# Binder notes: HTH LytTR-type domain-containing protein (*Listeria grayi*)

Target sequence: MAAEINYIQAMTGHRNHVIVKTINAEHIISMNLTQVKKAVPSKYFFTGLKSYVINLQNISGLFPQRKAILFKNQDTLSADPRTIKKIQVYQSEMGMIQ

Starting binder sequence: NLSEEEKEEILNEELFEVILIVFDFVEKYLPGPVLAKFGGDKGNISVEIIRPKGSTPFKNKEEVEKYIEEYEKKHQ

The predicted pose of the binder on its target:
């Protein structure tokens, strides 16, 4: 099974490491989030957050009231409604919400 | 010829491809969390897969692909 990334998260207290959450596993790599934002395909990943880089193609639901982002593999990411609204606005601006 | 911005974009695209290749390999053959280092310098990528028994460095995508191919032949 090929790896597919749901999101990448900054590690609190470990500025040179990030956590990469794939559909199968969680990996720690020696990169900072700024480097990650440069490396990911910008048409598929949302890089407008301080602590996360999110794969927009793997989102199956955005639930501001439940403070949750749902991915296609049923994984969830907790996020406040303001963060979820930023994602919704970005998707609308890119024509991804239909 | 390519601008500096275009060269950086190509390097970043190759780096991301190698990251996915390494994760696919690790998930298939090395269960559990794996520490890896990824980088790029002067138009070249670098990769290091870090395991308790030692680390394996690579200078480019081709070396990673060749290592994986040989690993798969040996462990079938």
């Amino acid at each position: 099974m090929a790896a597919e990334i749901n999101y990448i998260q900054a590690m609190t207290g470990h500025r040179n490491h990030v956590i990469v959450k794939t559909i199968n596993a969680e990996h720690i790599i020696s990169m900072n989030l700024t480097q990650v934002k440069k490396a990911v395909p910008s048409k598929y990943f949302f890089t407008g957050l301080k602590s996360y880089v999110i794969n927009l193609q793997n989102i199956s639901g955005l639930f501001p009231q439940r403070k949750a982002i749902l991915f296609k593999n049923q994984d969830t990411l907790s996020a406040d409604p303001r963060t979820i609204k930023k994602i919704q606005v970005y998707q609308s601006e890119m024509g991804m919400i239909q | 010829n390519l601008s500096e911005e275009e060269k950086e974009e190509i390097l970043n695209e190759e780096l991301f491809e190698v990251i996915l290749i390494v994760f696919d390999f690790v998930e298939k053959y090395l269960p559990g969390p794996v520490l890896a280092k990824f980088g790029g310098d002067k138009g070249n990528i670098s990769v290091e897969i870090i395991r308790p028994k030692g680390s394996t460095p690579f200078k480019n995508k081709e070396e990673v692909e060749k290592y994986i191919e040989e690993y798969e032949k040996k462990h079938q």

Every structure and every outcome on this page is a prediction computed from modelled interfaces, not a laboratory measurement.

## D24F

For binding to the target, D24F was predicted to be very harmful. The starting design served as the first reference. In it, D24 sat on helix 1 of the binder, and its side chain hydrogen-bonded to the backbone of the target's A2, in a loop near the start of the target chain. The model gave no trustworthy placement for F24, so its new contacts could not be read. A likely reason for the drop is that phenylalanine's nonpolar side chain could not replace aspartate's hydrogen bond. The reference stayed as it was.

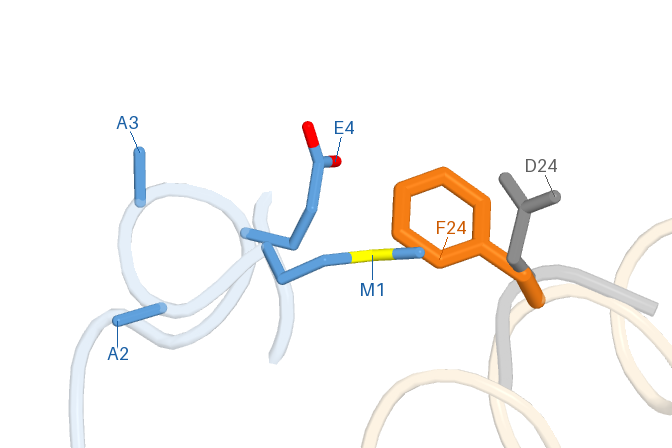
D24F in close-up, with the old side chain in gray, the new one in orange and target residues M1, A2, A3 and E4 in blue. Dashes in these pictures mark polar contacts in a single prediction; the text follows the consensus of the predictions, so the two can differ.

## F23H

If you made F23H in this binder, binding to the target was expected to go down, and by a large margin. F23, next to D24 on helix 1, lay against V20, H27 and I29, all on strands of the target. The pose of H23 was too uncertain to show what replaced those contacts. Histidine is smaller and more polar than phenylalanine, which probably suited this largely greasy patch less well. The starting design remained the reference.

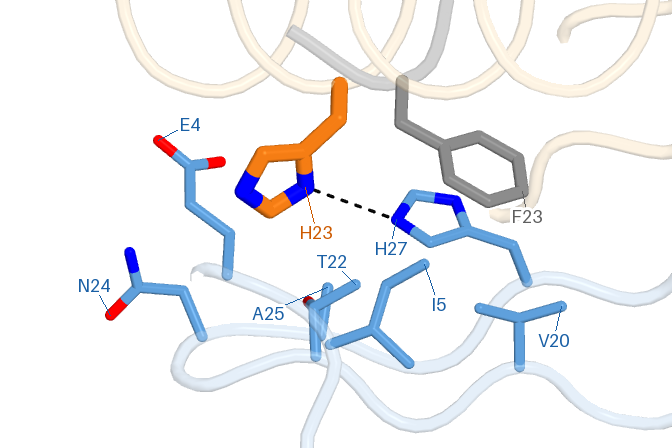
F23H in close-up, with target residues E4, I5, V20, T22, N24, A25 and H27.

## E27Y + K28H

It was E27Y + K28H that was being evaluated, and the resulting binder was predicted to be a far looser binder of the target than the reference. E27, on helix 1, hydrogen-bonded to the target's T22, N24 and H27 and also touched A3, A25 and H27. Its neighbor K28 had no lasting contact with the target. Neither new side chain was placed reliably. Tyrosine lacks glutamate's negative charge, and losing it may have weakened the polar cluster, but the two mutations came together and their effects cannot be separated here. The reference did not change.

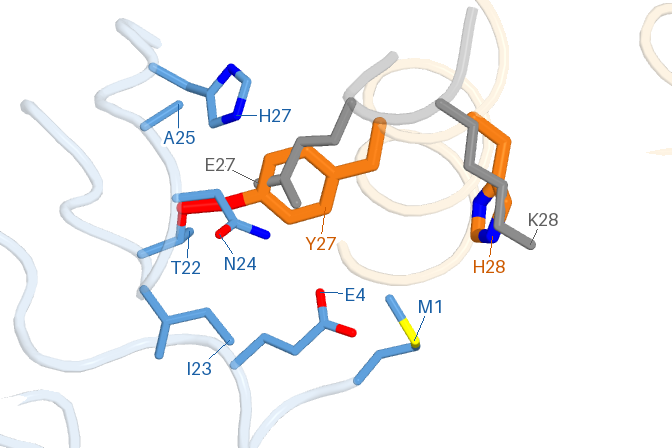
E27Y + K28H in close-up, with target residues M1, E4, T22, I23, N24, A25 and H27.

## K28F

For binding to the target, K28F was predicted to be harmful, though less drastically than the designs above. This mutation tested position 28 on its own. The lysine had made no steady contact with the target, so there was no obvious interaction to lose, and the model was unsure where F28 went. The contacts therefore do not explain the result. One possibility is that a large nonpolar side chain was a poor trade for a charged one at a spot with little to hold it. The starting design was kept as the reference.

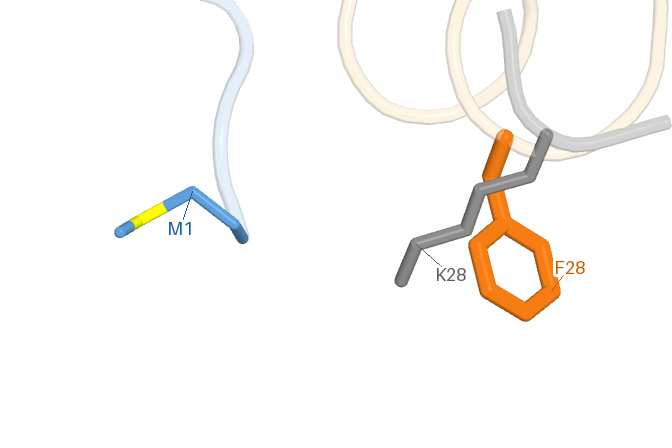
K28F in close-up, with target residue M1.

## F16M

If you made F16M in this binder, binding to the target was predicted to go down clearly. F16, on helix 1, had one of the broadest sets of contacts in the reference: I5, V40, P41 and F45 in target loops, and A39 at the edge of a target helix. No dependable pose came back for M16. Methionine is also nonpolar, so greasiness alone was not enough. The loss of the flat aromatic ring, which had several nonpolar neighbors to cover, is a plausible cause. F16 stayed in the reference.

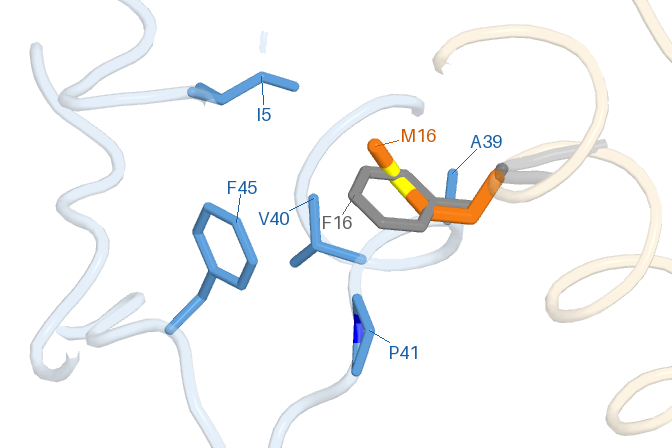
F16M in close-up, with target residues I5, A39, V40, P41 and F45.

## N12V

It was N12V that was being evaluated, and the resulting binder was predicted to be a looser binder of the target than the reference. N12 sat one helical turn before F16. Its side chain hydrogen-bonded to the backbone of the target's K38 and rested on K38 and A39. V12 could not be placed with confidence. Valine's side chain cannot form hydrogen bonds, so the loss of that polar link probably contributed. The mutation was not carried forward.

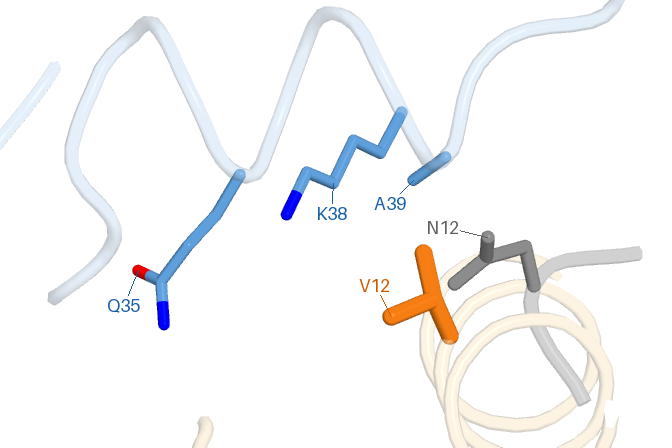
N12V in close-up, with target residues Q35, K38 and A39.

## N12D

For binding to the target, N12D was predicted to be very harmful, more so than valine at the same position. The starting contacts were the same: a hydrogen bond to the backbone of K38, and contact with K38 and A39. Aspartate is close to asparagine in size but carries a negative charge. With the positively charged K38 so near, that charge might have been expected to help, and since D12 had no reliable pose, the contacts do not explain why it did not. The reference kept N12.

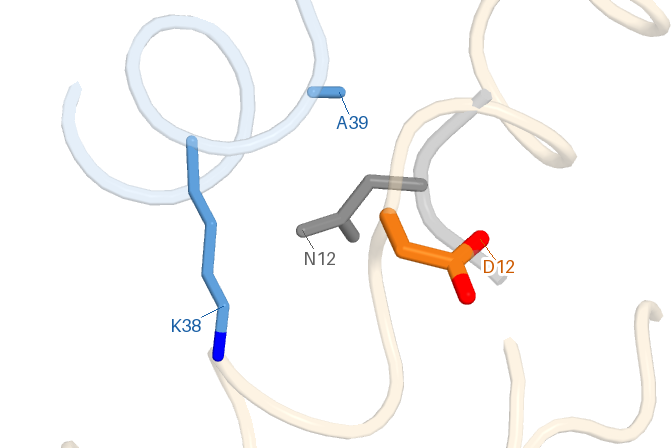
N12D in close-up, with target residues K38 and A39.

## F23W

If you made F23W in this binder, binding to the target was expected to go down by a large margin. The reference still had F23 against V20, H27 and I29. Tryptophan kept the aromatic character but added bulk, and the model did not settle on a believable position for it. The inference is that this patch had little room for a larger side chain. The starting design remained the reference.

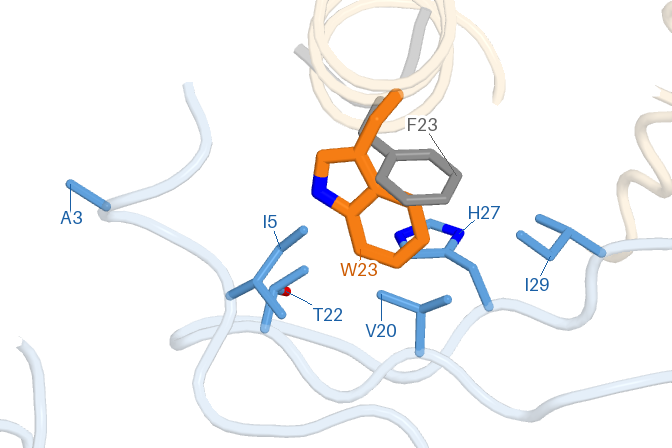
F23W in close-up, with target residues A3, I5, V20, T22, H27 and I29.

## E27T

It was E27T that was being evaluated, and the resulting binder was predicted to be a far looser binder of the target than the reference. Here position 27 was changed alone. E27 had hydrogen bonds to T22, N24 and H27 and contacts with A3, A25 and H27. Threonine is polar but shorter and uncharged, so it probably could not reach or satisfy the same group of partners, although its pose was too uncertain to check. E27 was retained.

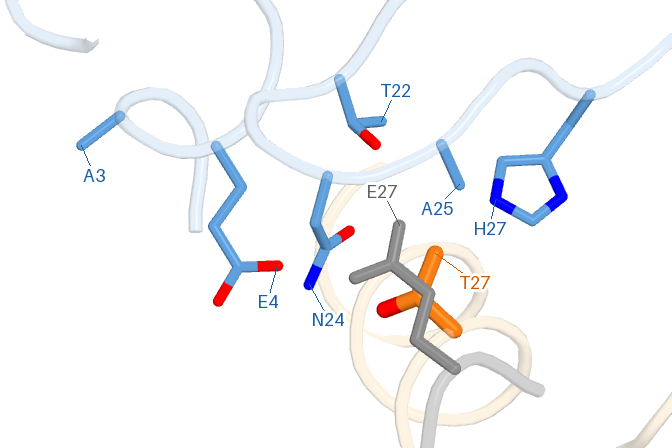
E27T in close-up, with target residues A3, E4, T22, N24, A25 and H27.

## G40I

For binding to the target, G40I was predicted to be highly beneficial. G40 lay on strand 1 of the binder and had no steady contact with the target, and neither did I40. The changes showed up elsewhere: the binder's E8 formed a salt bridge with the target's K38, and F38 gained a backbone-to-backbone hydrogen bond with S30, while N12 lost its hydrogen bond to the backbone of K38. Because I40 did not touch the target, any benefit was probably indirect. Isoleucine generally suits strands better than flexible glycine does, so a steadier strand is one possibility. This design became the new reference.

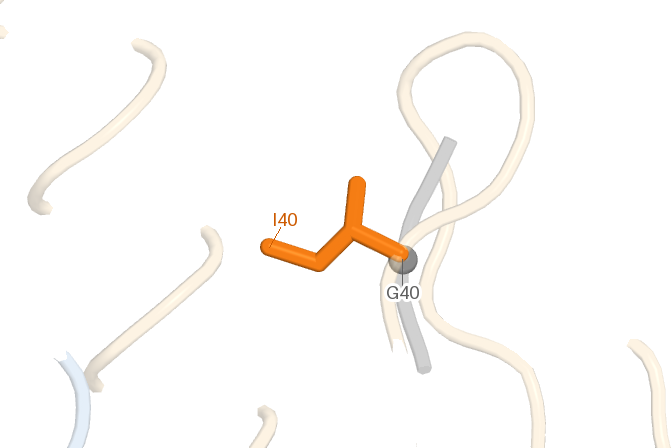
G40I in close-up, with no target residue near enough to be drawn.

## D24A + E70D

If you made D24A + E70D in this binder, binding to the target was predicted to go up clearly. In the new reference, D24 had only slight contact with A2 and A3, and its earlier hydrogen bond was gone. A24 settled against M1, A2 and A3. Nearby, L20 came into contact with A2 and gained a backbone-to-backbone hydrogen bond with A3, while E27 lost its hydrogen bond to N24. E70, on helix 2, did not touch the target before or after the change to aspartate, which kept the negative charge. A small nonpolar side chain seems to suit the area around M1, A2 and A3, but no design tested the two mutations apart, so the gain belongs to the pair. Both were carried forward.

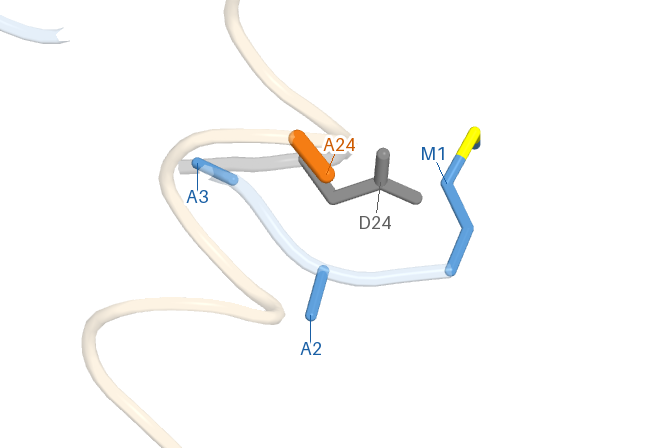
D24A in close-up, with target residues M1, A2 and A3.

## E27H + F38H

It was E27H + F38H that was being evaluated, and the resulting binder was predicted to be a far looser binder of the target than the reference. E27 was hydrogen-bonded to T22 and H27 and lay against A25 and H27. F38, on strand 1, rested on I29. Neither histidine had a dependable pose. The double change gave up a negative charge at one site and a large nonpolar ring at the other, and either loss could have mattered. The reference stayed with E27 and F38.

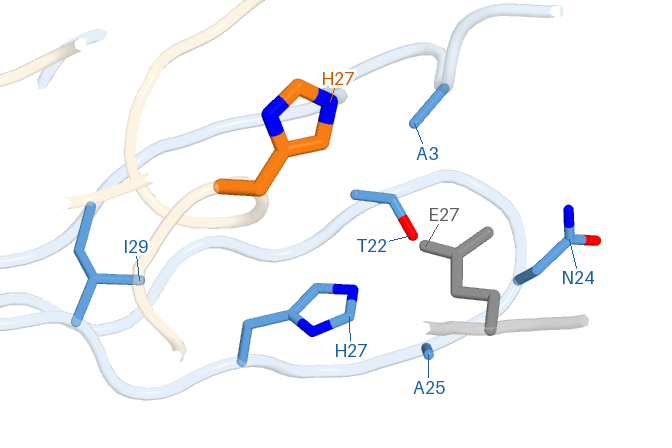
E27H in close-up, laid onto the earlier design's pose, with target residues A3, T22, N24, A25, H27 and I29.

## F23L

For binding to the target, F23L was predicted to be beneficial, by a clear margin. F23 had touched V20, H27 and I29. L23 kept V20 and H27 but no longer reached I29. In exchange, L15 came to rest on M31, and E27 regained its hydrogen bond to N24. Leucine is smaller than phenylalanine but still nonpolar, so it may have filled this patch with less crowding. That also fits the poor predictions for the more polar histidine and the bulkier tryptophan. This design became the new reference.

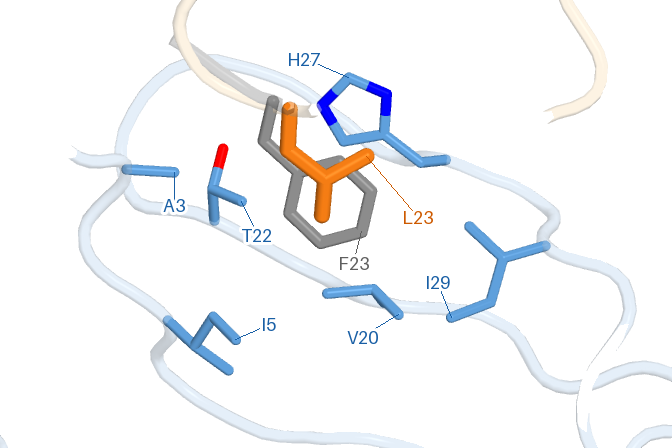
F23L in close-up, with target residues A3, I5, V20, T22, H27 and I29.

## F25Y

If you made F25Y in this binder, binding to the target was expected to stay about where it was. F25, on helix 1, only grazed the target's M1, and Y25 did the same. L15 lost its contact with M31, apparently at little cost. The added hydroxyl group found no new partner on the target, which is consistent with the flat result. With no gain, the reference kept F25.

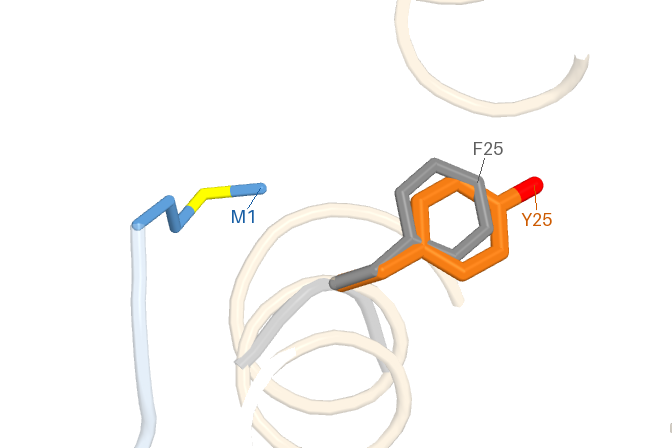
F25Y in close-up, with target residue M1.

## A36I

It was A36I that was being evaluated, and the resulting binder was predicted to be about as tight a binder of the target as the reference. A36, on strand 1, shared a backbone-to-backbone hydrogen bond with S30, and I36 kept it. The larger nonpolar side chain also reached I29, and F38 gained contact with M31. Against that, L15 lost M31 and V26 lost H27. The gains and losses may simply have offset each other. A36 stayed in the reference.

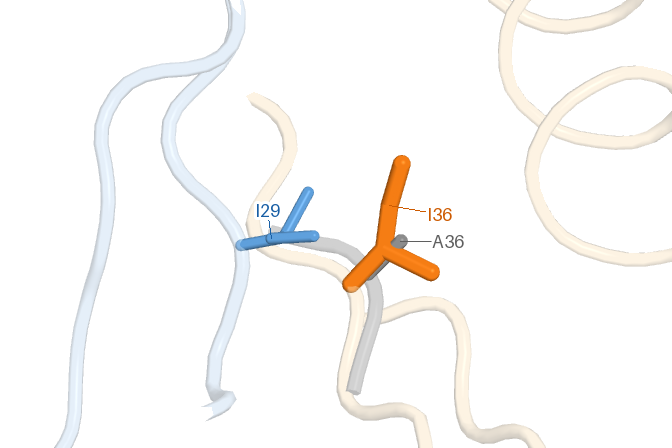
A36I in close-up, with target residue I29.

## L15H + I19Y

For binding to the target, L15H + I19Y was predicted to be very harmful. L15 and I19 sit one turn apart on helix 1, and in the reference both lay against M31 in a target loop. The model offered no reliable pose for either replacement. Both mutations put more polar side chains beside a nonpolar methionine, which is a plausible reason for the drop, but their separate shares are unknown. The reference was unchanged.

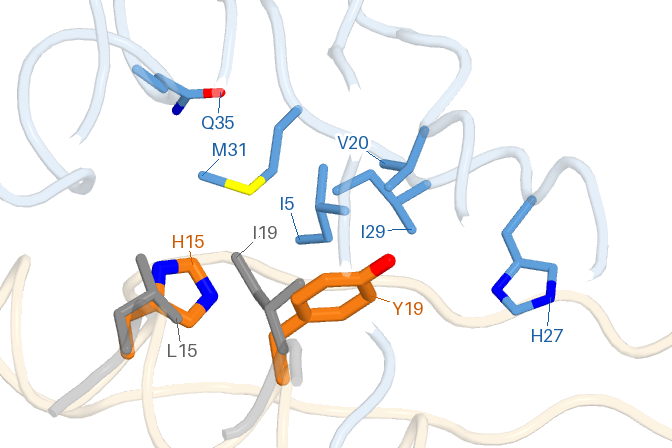
L15H + I19Y in close-up, with target residues I5, V20, H27, I29, M31 and Q35.

## L23K

If you made L23K in this binder, binding to the target was predicted to go down by a large margin. L23 lay against V20 and H27. Lysine is long and positively charged, and its placement was too uncertain to interpret. Putting a charge where a nonpolar side chain had been covering V20 was probably costly. L23 remained in the reference.

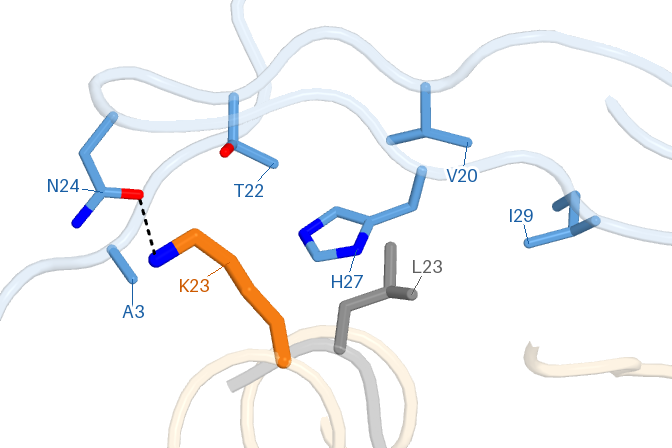
L23K in close-up, with target residues A3, V20, T22, N24, H27 and I29.

## A24W

It was A24W that was being evaluated, and the resulting binder was predicted to be about as tight a binder of the target as the reference. A24 touched M1, A2 and A3, and the much larger W24 touched the same three residues. K28 lost its contact with M1. The extra bulk reached no additional target residue, which may be why it brought no advantage. The reference kept A24.

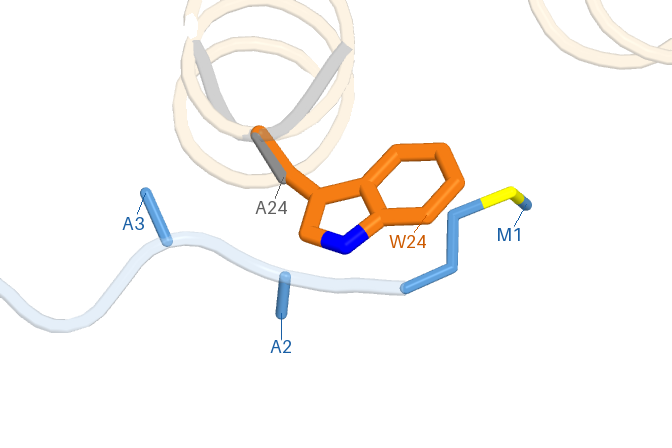
A24W in close-up, with target residues M1, A2 and A3.

## Final design

The overall best was the F23L design, which also carried G40I, D24A and E70D. It was predicted to bind far better than the starting design.

Final binder sequence: NLSEEEKEEILNEELFEVILIVLAFVEKYLPGPVLAKFGIDKGNISVEIIRPKGSTPFKNKEEVEKYIEDYEKKHQ

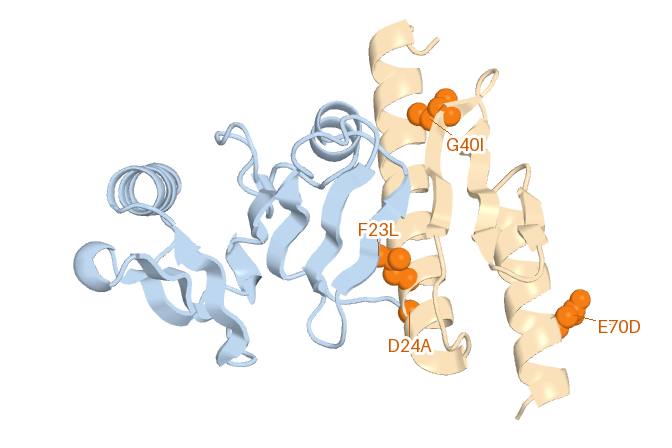
The whole final complex, with the target in pale blue, the binder in pale orange and the side chains that differ from the start as orange spheres.

## What this target wants from a binder

The predictions favor a mostly nonpolar helix 1 with a few well-placed polar groups, supported by a strand that pairs with the target near S30.

Position 23 is the best-tested spot. It faces V20 and H27 and favors a mid-sized nonpolar side chain: leucine did better than phenylalanine, while histidine, tryptophan and lysine all did much worse. Position 16 favors phenylalanine over methionine against I5, A39, V40, P41 and F45. Positions 15 and 19 appear to want nonpolar side chains near M31, though they were only changed together.

Position 27 favors glutamate, which hydrogen-bonds to T22, N24 and H27. Threonine alone was much worse, and tyrosine and histidine also fared badly, each alongside a second mutation. At position 12, asparagine was favored over valine and aspartate beside K38 and A39, although its hydrogen bond was absent from the final model. E8 offers a negative charge to K38.

Position 24, near M1, A2 and A3, is less clear. Alanine arrived in an improved pair and tryptophan matched it, yet phenylalanine did badly in the starting design, so size alone does not settle the matter. At position 28, lysine is safer than phenylalanine.

On strand 1, A36 and F38 pair with S30 through their backbones. Isoleucine was tolerated at 36, and a nonpolar side chain at 38 looks sensible against I29, though histidine there was tested only as part of a pair. G40I is a reminder that a residue with no target contact can still matter a great deal.

The main things to avoid are polar, charged or oversized side chains at position 23, and the loss of glutamate at position 27.